Scientist: The target is an EAL domain-containing protein from Leptospirillum ferriphilum.

Target sequence: MPNPSTGSLSRLLGDSSLHWQPIIDLVNEKPVGAEALFRPPEGNPVEWLAWIDQTDQWKEFTRWEMEQVVSDLALFPSLSNPFFAFFNLSPRQCVSSFLFPWVRCFPSHISPVIEVLEKALERSQLSVLARIGGFHDLDPPVSPC

Starting minibinder: MVLYIRSNGGYEDALEFLKELFSADDGYSIVRLRIYRADSNDLDNEVVEVIEAAAEDDDDYIIIEIELPD

Modelled complex:
């Protein structure tokens, strides 16, 4: 099993992707959004994110993540309007001066929702983000190829 | 364009975050800024209800709504 301490971030990210967890309105049985989840090639995303933070490589990760989001969203079918795209970003990722230009690159039917969870990092001994499934956790979304 | 930010902190933490966010971004303009508590009374529109439902395992949060010009 690969270990975060044995590789470079660039190599890890080259084999990584985002997985989009659908959020379904069960009353209408329609997708209303999706959550972007970091998917490394192997291992636990939480441990990889902790390593990225501990090694002060979060800026490179943030750039990769933001670029992956724009690339992925360009391929999304129009399932609803608006379609809510959920992202987990730390406060420092948000204030890195790229947030507003980044969201302006989104297709017009996408409404971004930023989950800012890292107040726990400043108040807690844990440096790892916990990810919570969305409206309804279903099997991974079908990503068009 | 409407951007939503969901935060587990209170109003004071949200205001400090926004201060840092707006200080970090150059050349932005904002049409409207609204802040909602996790109280159901403030979350009665359909858009906010979807965001609230996605937070089902954390009752103590706020939603920051930022409308950007087209």
């Amino acid at each position: 099993m690969p270990n975060p301490s044995t590789g470079s971030l660039s190599r890890l990210l080259g084999d990584s992707s985002l997985h989009w967890q659908p959020i379904i309105d069960l009353v209408n049985e329609k997708p209303v959004g999706a959550e972007a989840l970091f998917r490394p090639p192997e291992g636990n995303p939480v441990e990889w994110l902790a390593w990225i933070d501990q090694t002060d490589q979060w800026k490179e990760f943030t750039r990769w993540e933001m670029e992956q989001v724009v690339s992925d969203l360009a391929l999304f079918p129009s399932l609803s309007n608006p379609f809510f795209a959920f992202f987990n970003l730390s406060p420092r990722q948000c204030v890195s001066s790229f947030l507003f230009p980044w969201v302006r690159c989104f297709p017009s039917h996408i409404s971004p929702v930023i989950e800012v969870l890292e107040k726990a990092l400043e108040r807690s001994q844990l440096s790892v983000l916990a990810r919570i499934g969305g409206f309804h956790d279903l099997d991974p979304p079908v990503s068009p190829c | 364009m409407v951007l939503y930010i969901r935060s587990n902190g209170g109003y004071e933490d949200a205001l400090e975050f926004l201060k840092e966010l707006f200080s970090a971004d150059d050349g932005y303009s904002i049409v409207r800024l609204r802040i909602y508590r996790a109280d159901s009374n403030d979350l009665d529109n359909e858009v906010v209800e979807v965001i609230e439902a996605a937070a089902e395992d954390d009752d103590d949060y706020i939603i920051i709504e930022i409308e950007l010009p087209d």

All structures and binding changes here are computational predictions, not observations.

What does p.Ile5Val/p.Gly9Glu/p.Leu68Gln do to the binder?

Colleague: It underperforms in silico, so the starting design remains the running best. Originally, binder Ile5 in strand 1 grazes target Ile114 and Val116, loop residue Gly9 has no lasting partner, and Leu68 in strand 3 rests against target Phe100. The variant cannot be placed reliably. Reduced hydrophobic contact may be responsible, but no mutation can be singled out.

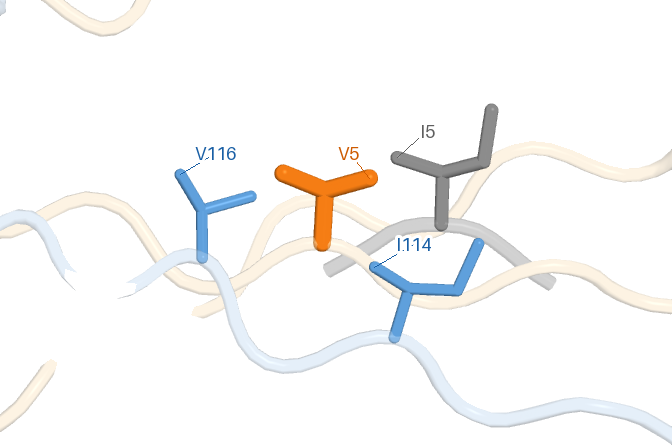
Binder p.Ile5Val beside target Ile114 and Val116, with the old side chain gray, the new one orange and target residues blue. Only one of the repeated predictions is pictured each time, with dashes for its possible hydrogen bonds; only those that persist from model to model count as bonds in the text.

Scientist: What about p.Ala53Glu, in helix 2?

Colleague: Predicted binding is about the same, and the mutation is not kept. Binder Ala53 lies against target Phe135, whereas glutamate, with the binder repositioned, only brushes target Ile23, Ile24 and Leu26. The alanine contact seems dispensable.

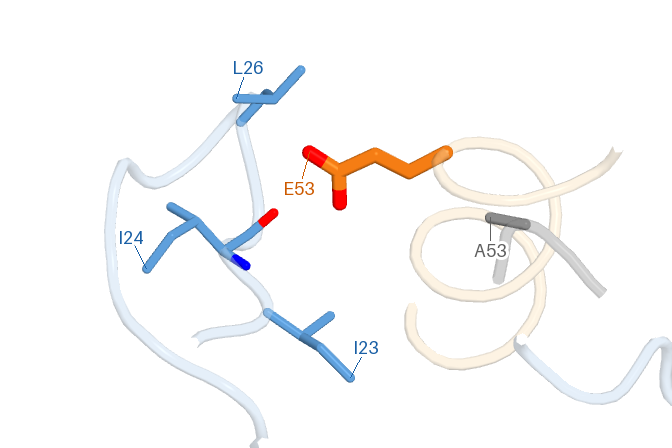
Binder p.Ala53Glu near target Ile23, Ile24 and Leu26, with the old binder overlaid on the new pose.

Scientist: And the loop mutations p.Asn8Lys/p.Asp25His?

Colleague: The modelled interaction gets much stronger, making this the running best. Binder Asp25 already sits against target Ser97 and Phe100. Histidine keeps those contacts and adds hydrogen bonds to the target backbone at Ser96, Ser97 and Phe100. Its ring can both pack and donate hydrogen bonds, which a carboxylate is poorly suited to do. Binder position 8 merely trades a glancing contact with target Val116 for one with Leu121. His25 is the likelier contributor, but the mutations come together and the binder moves, also bringing its Ile30 onto target Phe100.

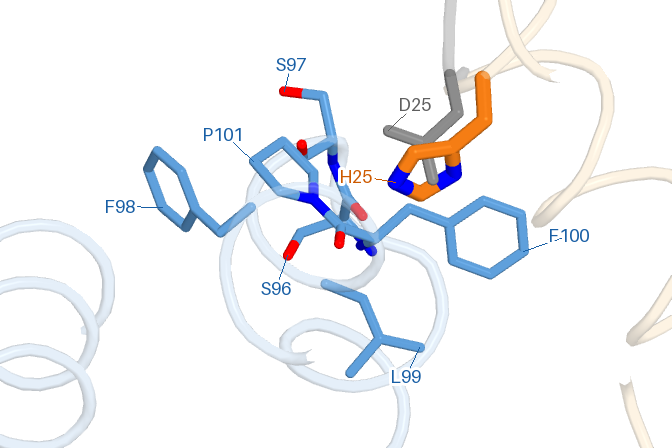
Binder p.Asp25His beside the target stretch from Ser96 to Pro101.

Scientist: Building on that, how does p.Arg6Phe/p.Ala55His fare?

Colleague: It is far less likely to bind, by the model, and is dropped. Binder Arg6 pairs its backbone with target Ile114 and Val116, as neighbouring strands do in a sheet, and forms a salt bridge with target Glu115. Binder Ala55, in a loop, has no regular partner. Phenylalanine cannot make that salt bridge, which is a plausible cause, though the variant has no dependable pose and His55 could contribute.

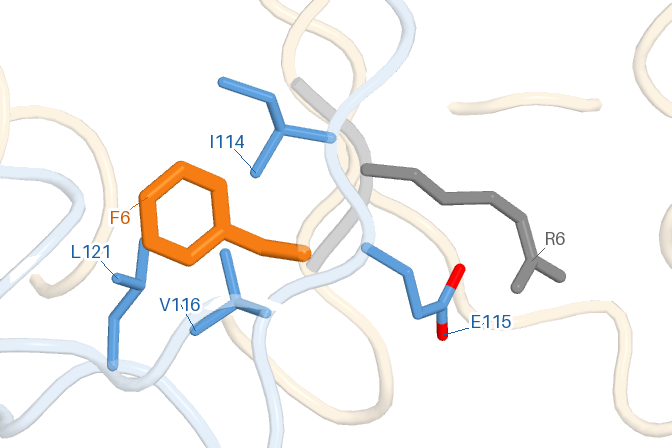
Binder p.Arg6Phe, overlaid on the earlier pose, near target Ile114, Glu115, Val116 and Leu121.

Scientist: What happens with p.Glu12Gln, in helix 1?

Colleague: The modelled interaction hardly changes, so Glu12 stays. The glutamate has no persistent contact, and its neutral counterpart only skims target Ser124. The charge appears to matter little in this pose.

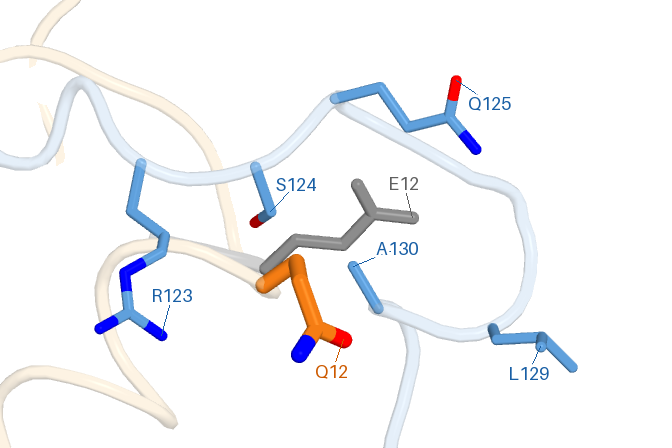
Binder p.Glu12Gln near target Arg123, Ser124 and Gln125.

Scientist: And p.Gly9Met, in the loop before that helix?

Colleague: It outperforms in silico and becomes the running best. Neither residue makes a sustained target contact here, so direct packing does not explain the gain. As the binder resettles, its Leu21 meets target Val95 and its Ala54 meets target Ile23, while its Met1 leaves target Phe106. Replacing a flexible glycine may favor a useful loop shape.

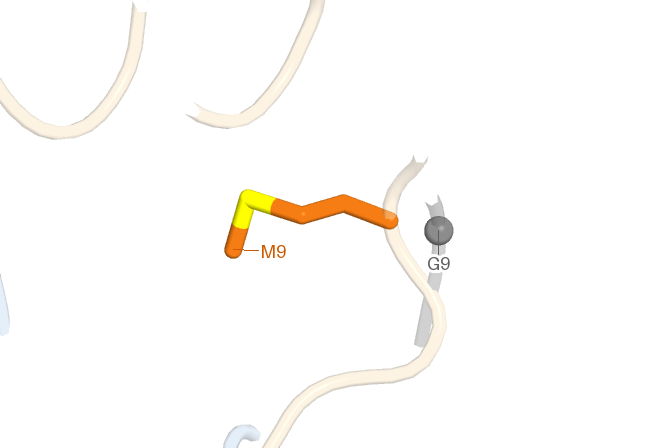
Binder p.Gly9Met, with no target residue close enough to draw.

Scientist: With Met9 in place, what does p.Glu12Lys do?

Colleague: It is expected to neither help nor hurt, and is not adopted. Neither side chain engages the target. The running best has a salt bridge from binder Lys8 to target Glu118, which disappears as the pose changes, suggesting that this pair contributes little.

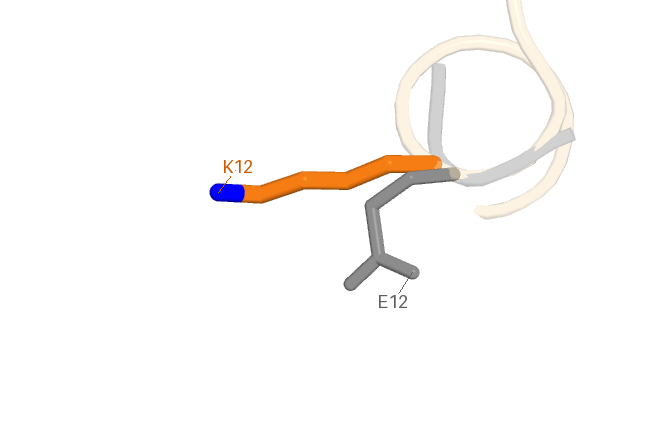
Binder p.Glu12Lys, with no target residue within drawing range.

Scientist: How about p.Tyr4Asn/p.Lys8Leu?

Colleague: The modelled interaction gets much weaker, and both mutations are discarded. In binder strand 1, Asn4 retains tyrosine's backbone pairing with target Pro112 and Ile114 and its contact with target Val113, even adding a hydrogen bond to the Pro112 backbone. Binder Leu8 still touches target Glu118 but cannot form the salt bridge. Nearby, binder Met1, Leu3 and Ser7 lose target Pro112, Leu99 and Val116, respectively. Since losing that bridge was tolerated before, the missing aromatic ring is a reasonable suspect, though it is not tested alone.

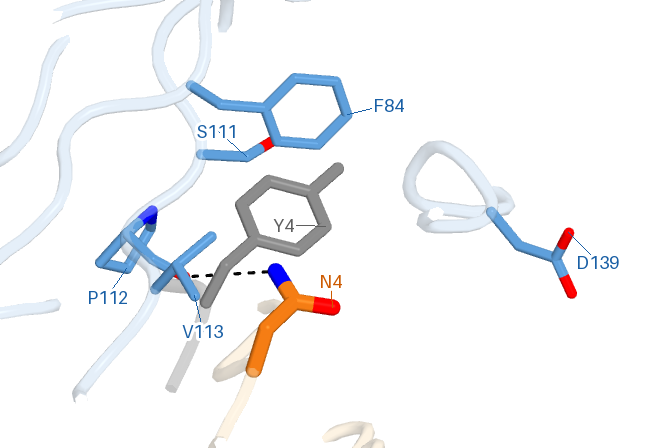
Binder p.Tyr4Asn near target Phe84, Pro112 and Val113.

Scientist: What comes of p.Tyr4Phe/p.His25Leu?

Colleague: This pair is expected to hurt, so the running best stands. Binder Phe4 preserves the strand pairing and the contact with target Val113. Binder Leu25 still reaches target Phe100, but leaves Ser97 and loses histidine's hydrogen bonds to the target backbone. That points to a need for polar atoms at position 25, although the lost tyrosine hydroxyl could matter too.

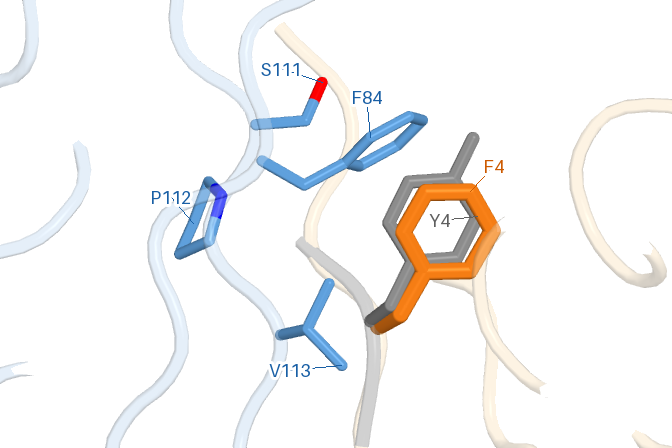
Binder p.Tyr4Phe beside target Phe84, Ser111, Pro112 and Val113.

Scientist: And p.Asp13Gln/p.Ile35Ser/p.Arg37Gly?

Colleague: It underperforms badly in silico and is set aside. Binder position 13 in helix 1 and positions 35 and 37 in strand 2 have no stable target contacts before or after. Serine and glycine generally support a strand less well than the residues they replace, so the effect may pass through the binder's fold. The pose does change, and binder His25 loses its hydrogen bonds to target Ser97 and Phe100.

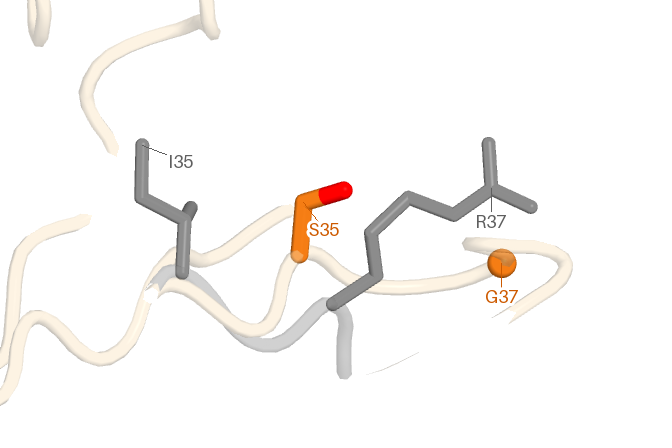
Binder p.Ile35Ser/p.Arg37Gly, with no target residue near enough to show.

Scientist: What does p.Ile5Leu do in strand 1?

Colleague: Computed binding stays level, and Ile5 is retained. Leucine fits against target Cys94, Ile114 and Val116, where isoleucine only grazes the latter two. However, the binder shifts, and its Arg6 packs less against target Glu115 while its Ala24 leaves target Ser97. The local gain may be offset by such losses.

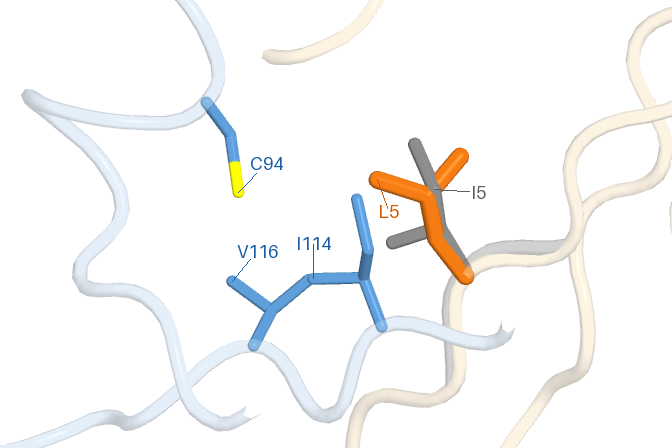
Binder p.Ile5Leu with target Cys94, Ile114 and Val116.

Scientist: How does p.Tyr4Phe/p.Tyr11Arg/p.Asp44Leu compare?

Colleague: By the model, it is much less likely to bind, and it goes no further. Binder Phe4 again keeps the strand pairing. In helix 1, Arg11 loses tyrosine's faint contact with target Phe135, while binder loop position 44 has no partner either way. These small differences do not explain so large a drop. Both designs containing Phe4 fare worse, but neither isolates it.

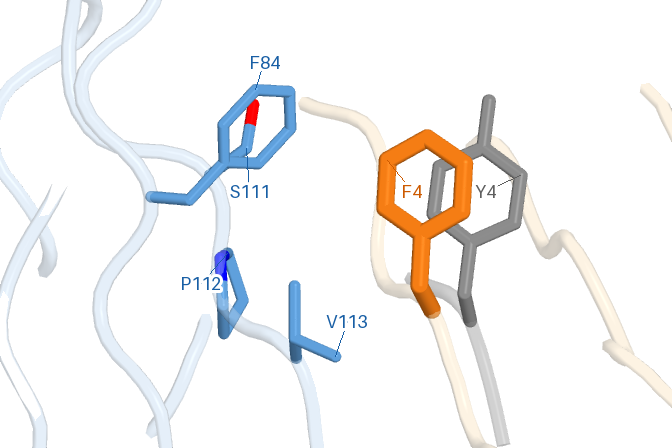
Binder p.Tyr4Phe near target Phe84, Pro112 and Val113, with the old binder overlaid on the new pose.

Scientist: What about p.Tyr28His/p.Asn45Tyr, both in loops?

Colleague: The modelled interaction weakens, leaving the running best unchanged. Binder Tyr28 spans target Phe100, Pro101 and Arg104, whereas the smaller histidine no longer reaches Arg104. Binder position 45 stays out of regular contact. Tyrosine's broad ring suits packing against arginine, so that loss may be the cause, though an indirect effect of Tyr45 remains possible.

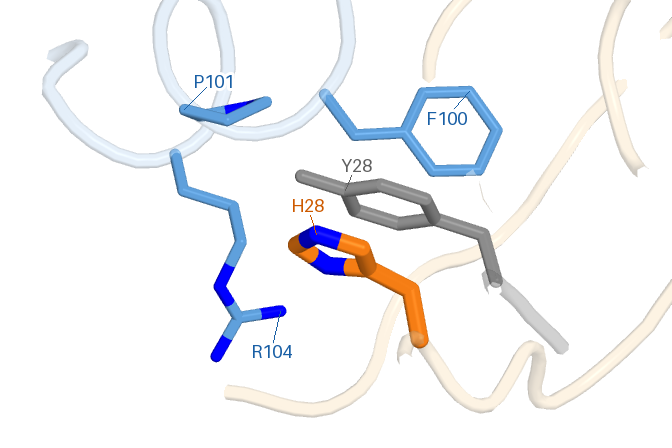
Binder p.Tyr28His with target Phe100, Pro101 and Arg104.

Scientist: And p.Asp42Ala?

Colleague: It performs about equally in silico and is not carried forward. This binder loop position holds no lasting contact with either side chain. The binder moves, losing its Lys8 salt bridge to target Glu118 and its Ala54 contact with target Ile23, at no evident cost.

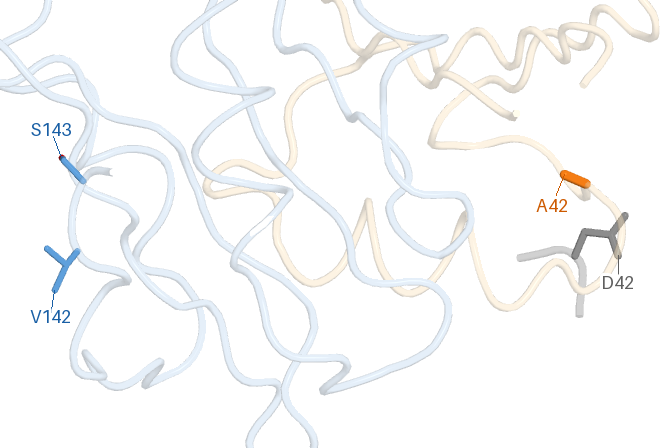
Binder p.Asp42Ala near target Val142 and Ser143.

Scientist: What is predicted for p.Glu16Val/p.Glu20Leu/p.Glu52Leu, in the helices?

Colleague: The design is more likely to bind, by the model, and becomes the running best. In binder helix 1, Val16 reaches target Leu126, where glutamate had no partner. Binder Leu20 keeps the contact with target Val95 and adds Leu126 and Ala130. Nonpolar side chains plausibly suit this hydrophobic patch better than carboxylates, which are costly to remove from water. Binder position 52 remains unengaged. The new pose also gives binder Glu12 a salt bridge to target Arg123, and His25 a hydrogen bond to the backbone of target Leu99. The credit belongs to the set.

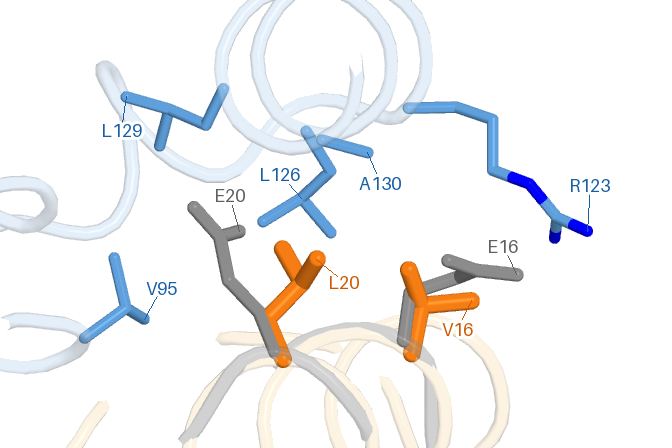
Binder p.Glu16Val/p.Glu20Leu near target Val95, Arg123, Leu126 and Ala130.

Scientist: From there, what does p.Val2Trp/p.Phe17Tyr/p.His25Leu do?

Colleague: It is expected to hurt severely and is rejected. Binder Trp2 in strand 1, like valine, only skims the target. In helix 1, binder Tyr17 keeps phenylalanine's contacts with target Cys94 and Val95, adding Leu126 and a hydrogen bond to the Cys94 backbone. Binder Leu25 still lies against target Ser97 and Phe100 but forfeits histidine's hydrogen bonds, and the salt bridge to target Arg123 also goes. Another decline with Leu25 supports the case for histidine, although other mutations again accompany it.

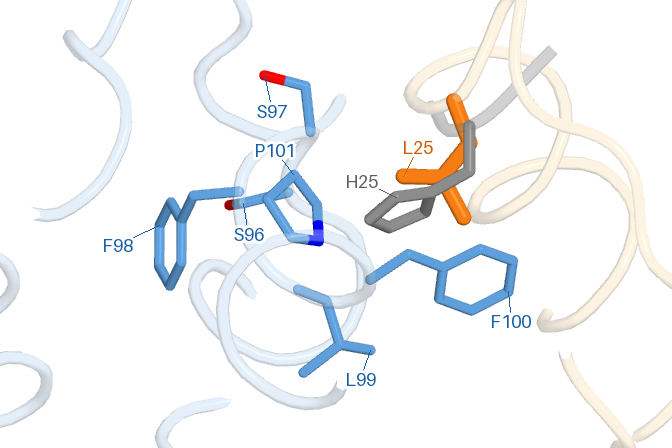
Binder p.His25Leu beside target Ser96 through Pro101.

Scientist: How about p.Gly27Asp/p.Leu68Ile?

Colleague: Predicted binding is essentially unchanged, so neither is kept. Binder loop position 27 has no regular contact either way, and Ile68 meets target Phe100 and Arg104 just as leucine does. Some packing rearranges around binder Leu3 and Ile66, but a similar hydrophobic side chain seems acceptable at 68.

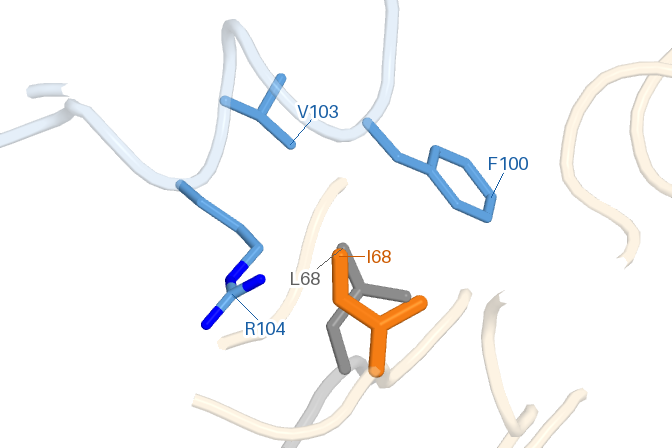
Binder p.Leu68Ile with target Phe100, Val103 and Arg104.

Scientist: Which design is best overall?

Colleague: The one carrying p.Asn8Lys/p.Gly9Met/p.Glu16Val/p.Glu20Leu/p.Asp25His/p.Glu52Leu. It far outperforms the start in silico, and its interface is confidently predicted.

Final sequence: MVLYIRSKMGYEDALVFLKLLFSAHDGYSIVRLRIYRADSNDLDNEVVEVILAAAEDDDDYIIIEIELPD

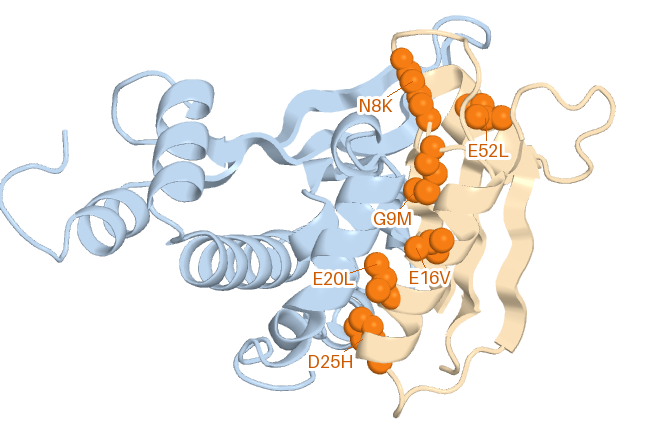
The final complex, with the target pale blue, the binder pale orange and side chains that differ from the start as orange spheres.

Scientist: So what does this target want from a binder?

Colleague: The predictions favor a binder strand paired with the target backbone at Pro112, Ile114 and Val116, with binder Tyr4 against target Val113 and a positive Arg6 opposite target Glu115. They also favor surrounding target Phe100 with hydrophobic side chains, here binder Leu21, Phe22, Tyr28, Ile30, Ile66 and Leu68, with Tyr28 extending to target Arg104. Beside these, binder His25 combines packing with hydrogen bonds to the target backbone.

On binder helix 1, nonpolar residues at 16, 17 and 20 cover target Cys94, Val95, Leu126 and Ala130. Methionine is preferred to glycine at binder position 9, and ends up against target Leu121. In helix 2, binder Val47, Ile51 and Ala54 add nonpolar contacts with target Phe84, Val113 and Phe86.

The predictions disfavor designs that replace binder Tyr4, Arg6, His25 or Tyr28, make position 68 polar, or put serine and glycine into strand 2, though each warning comes from combined mutations. Changing only the charge at binder positions 12, 42 or 53 brings no predicted gain in the designs where it is tried.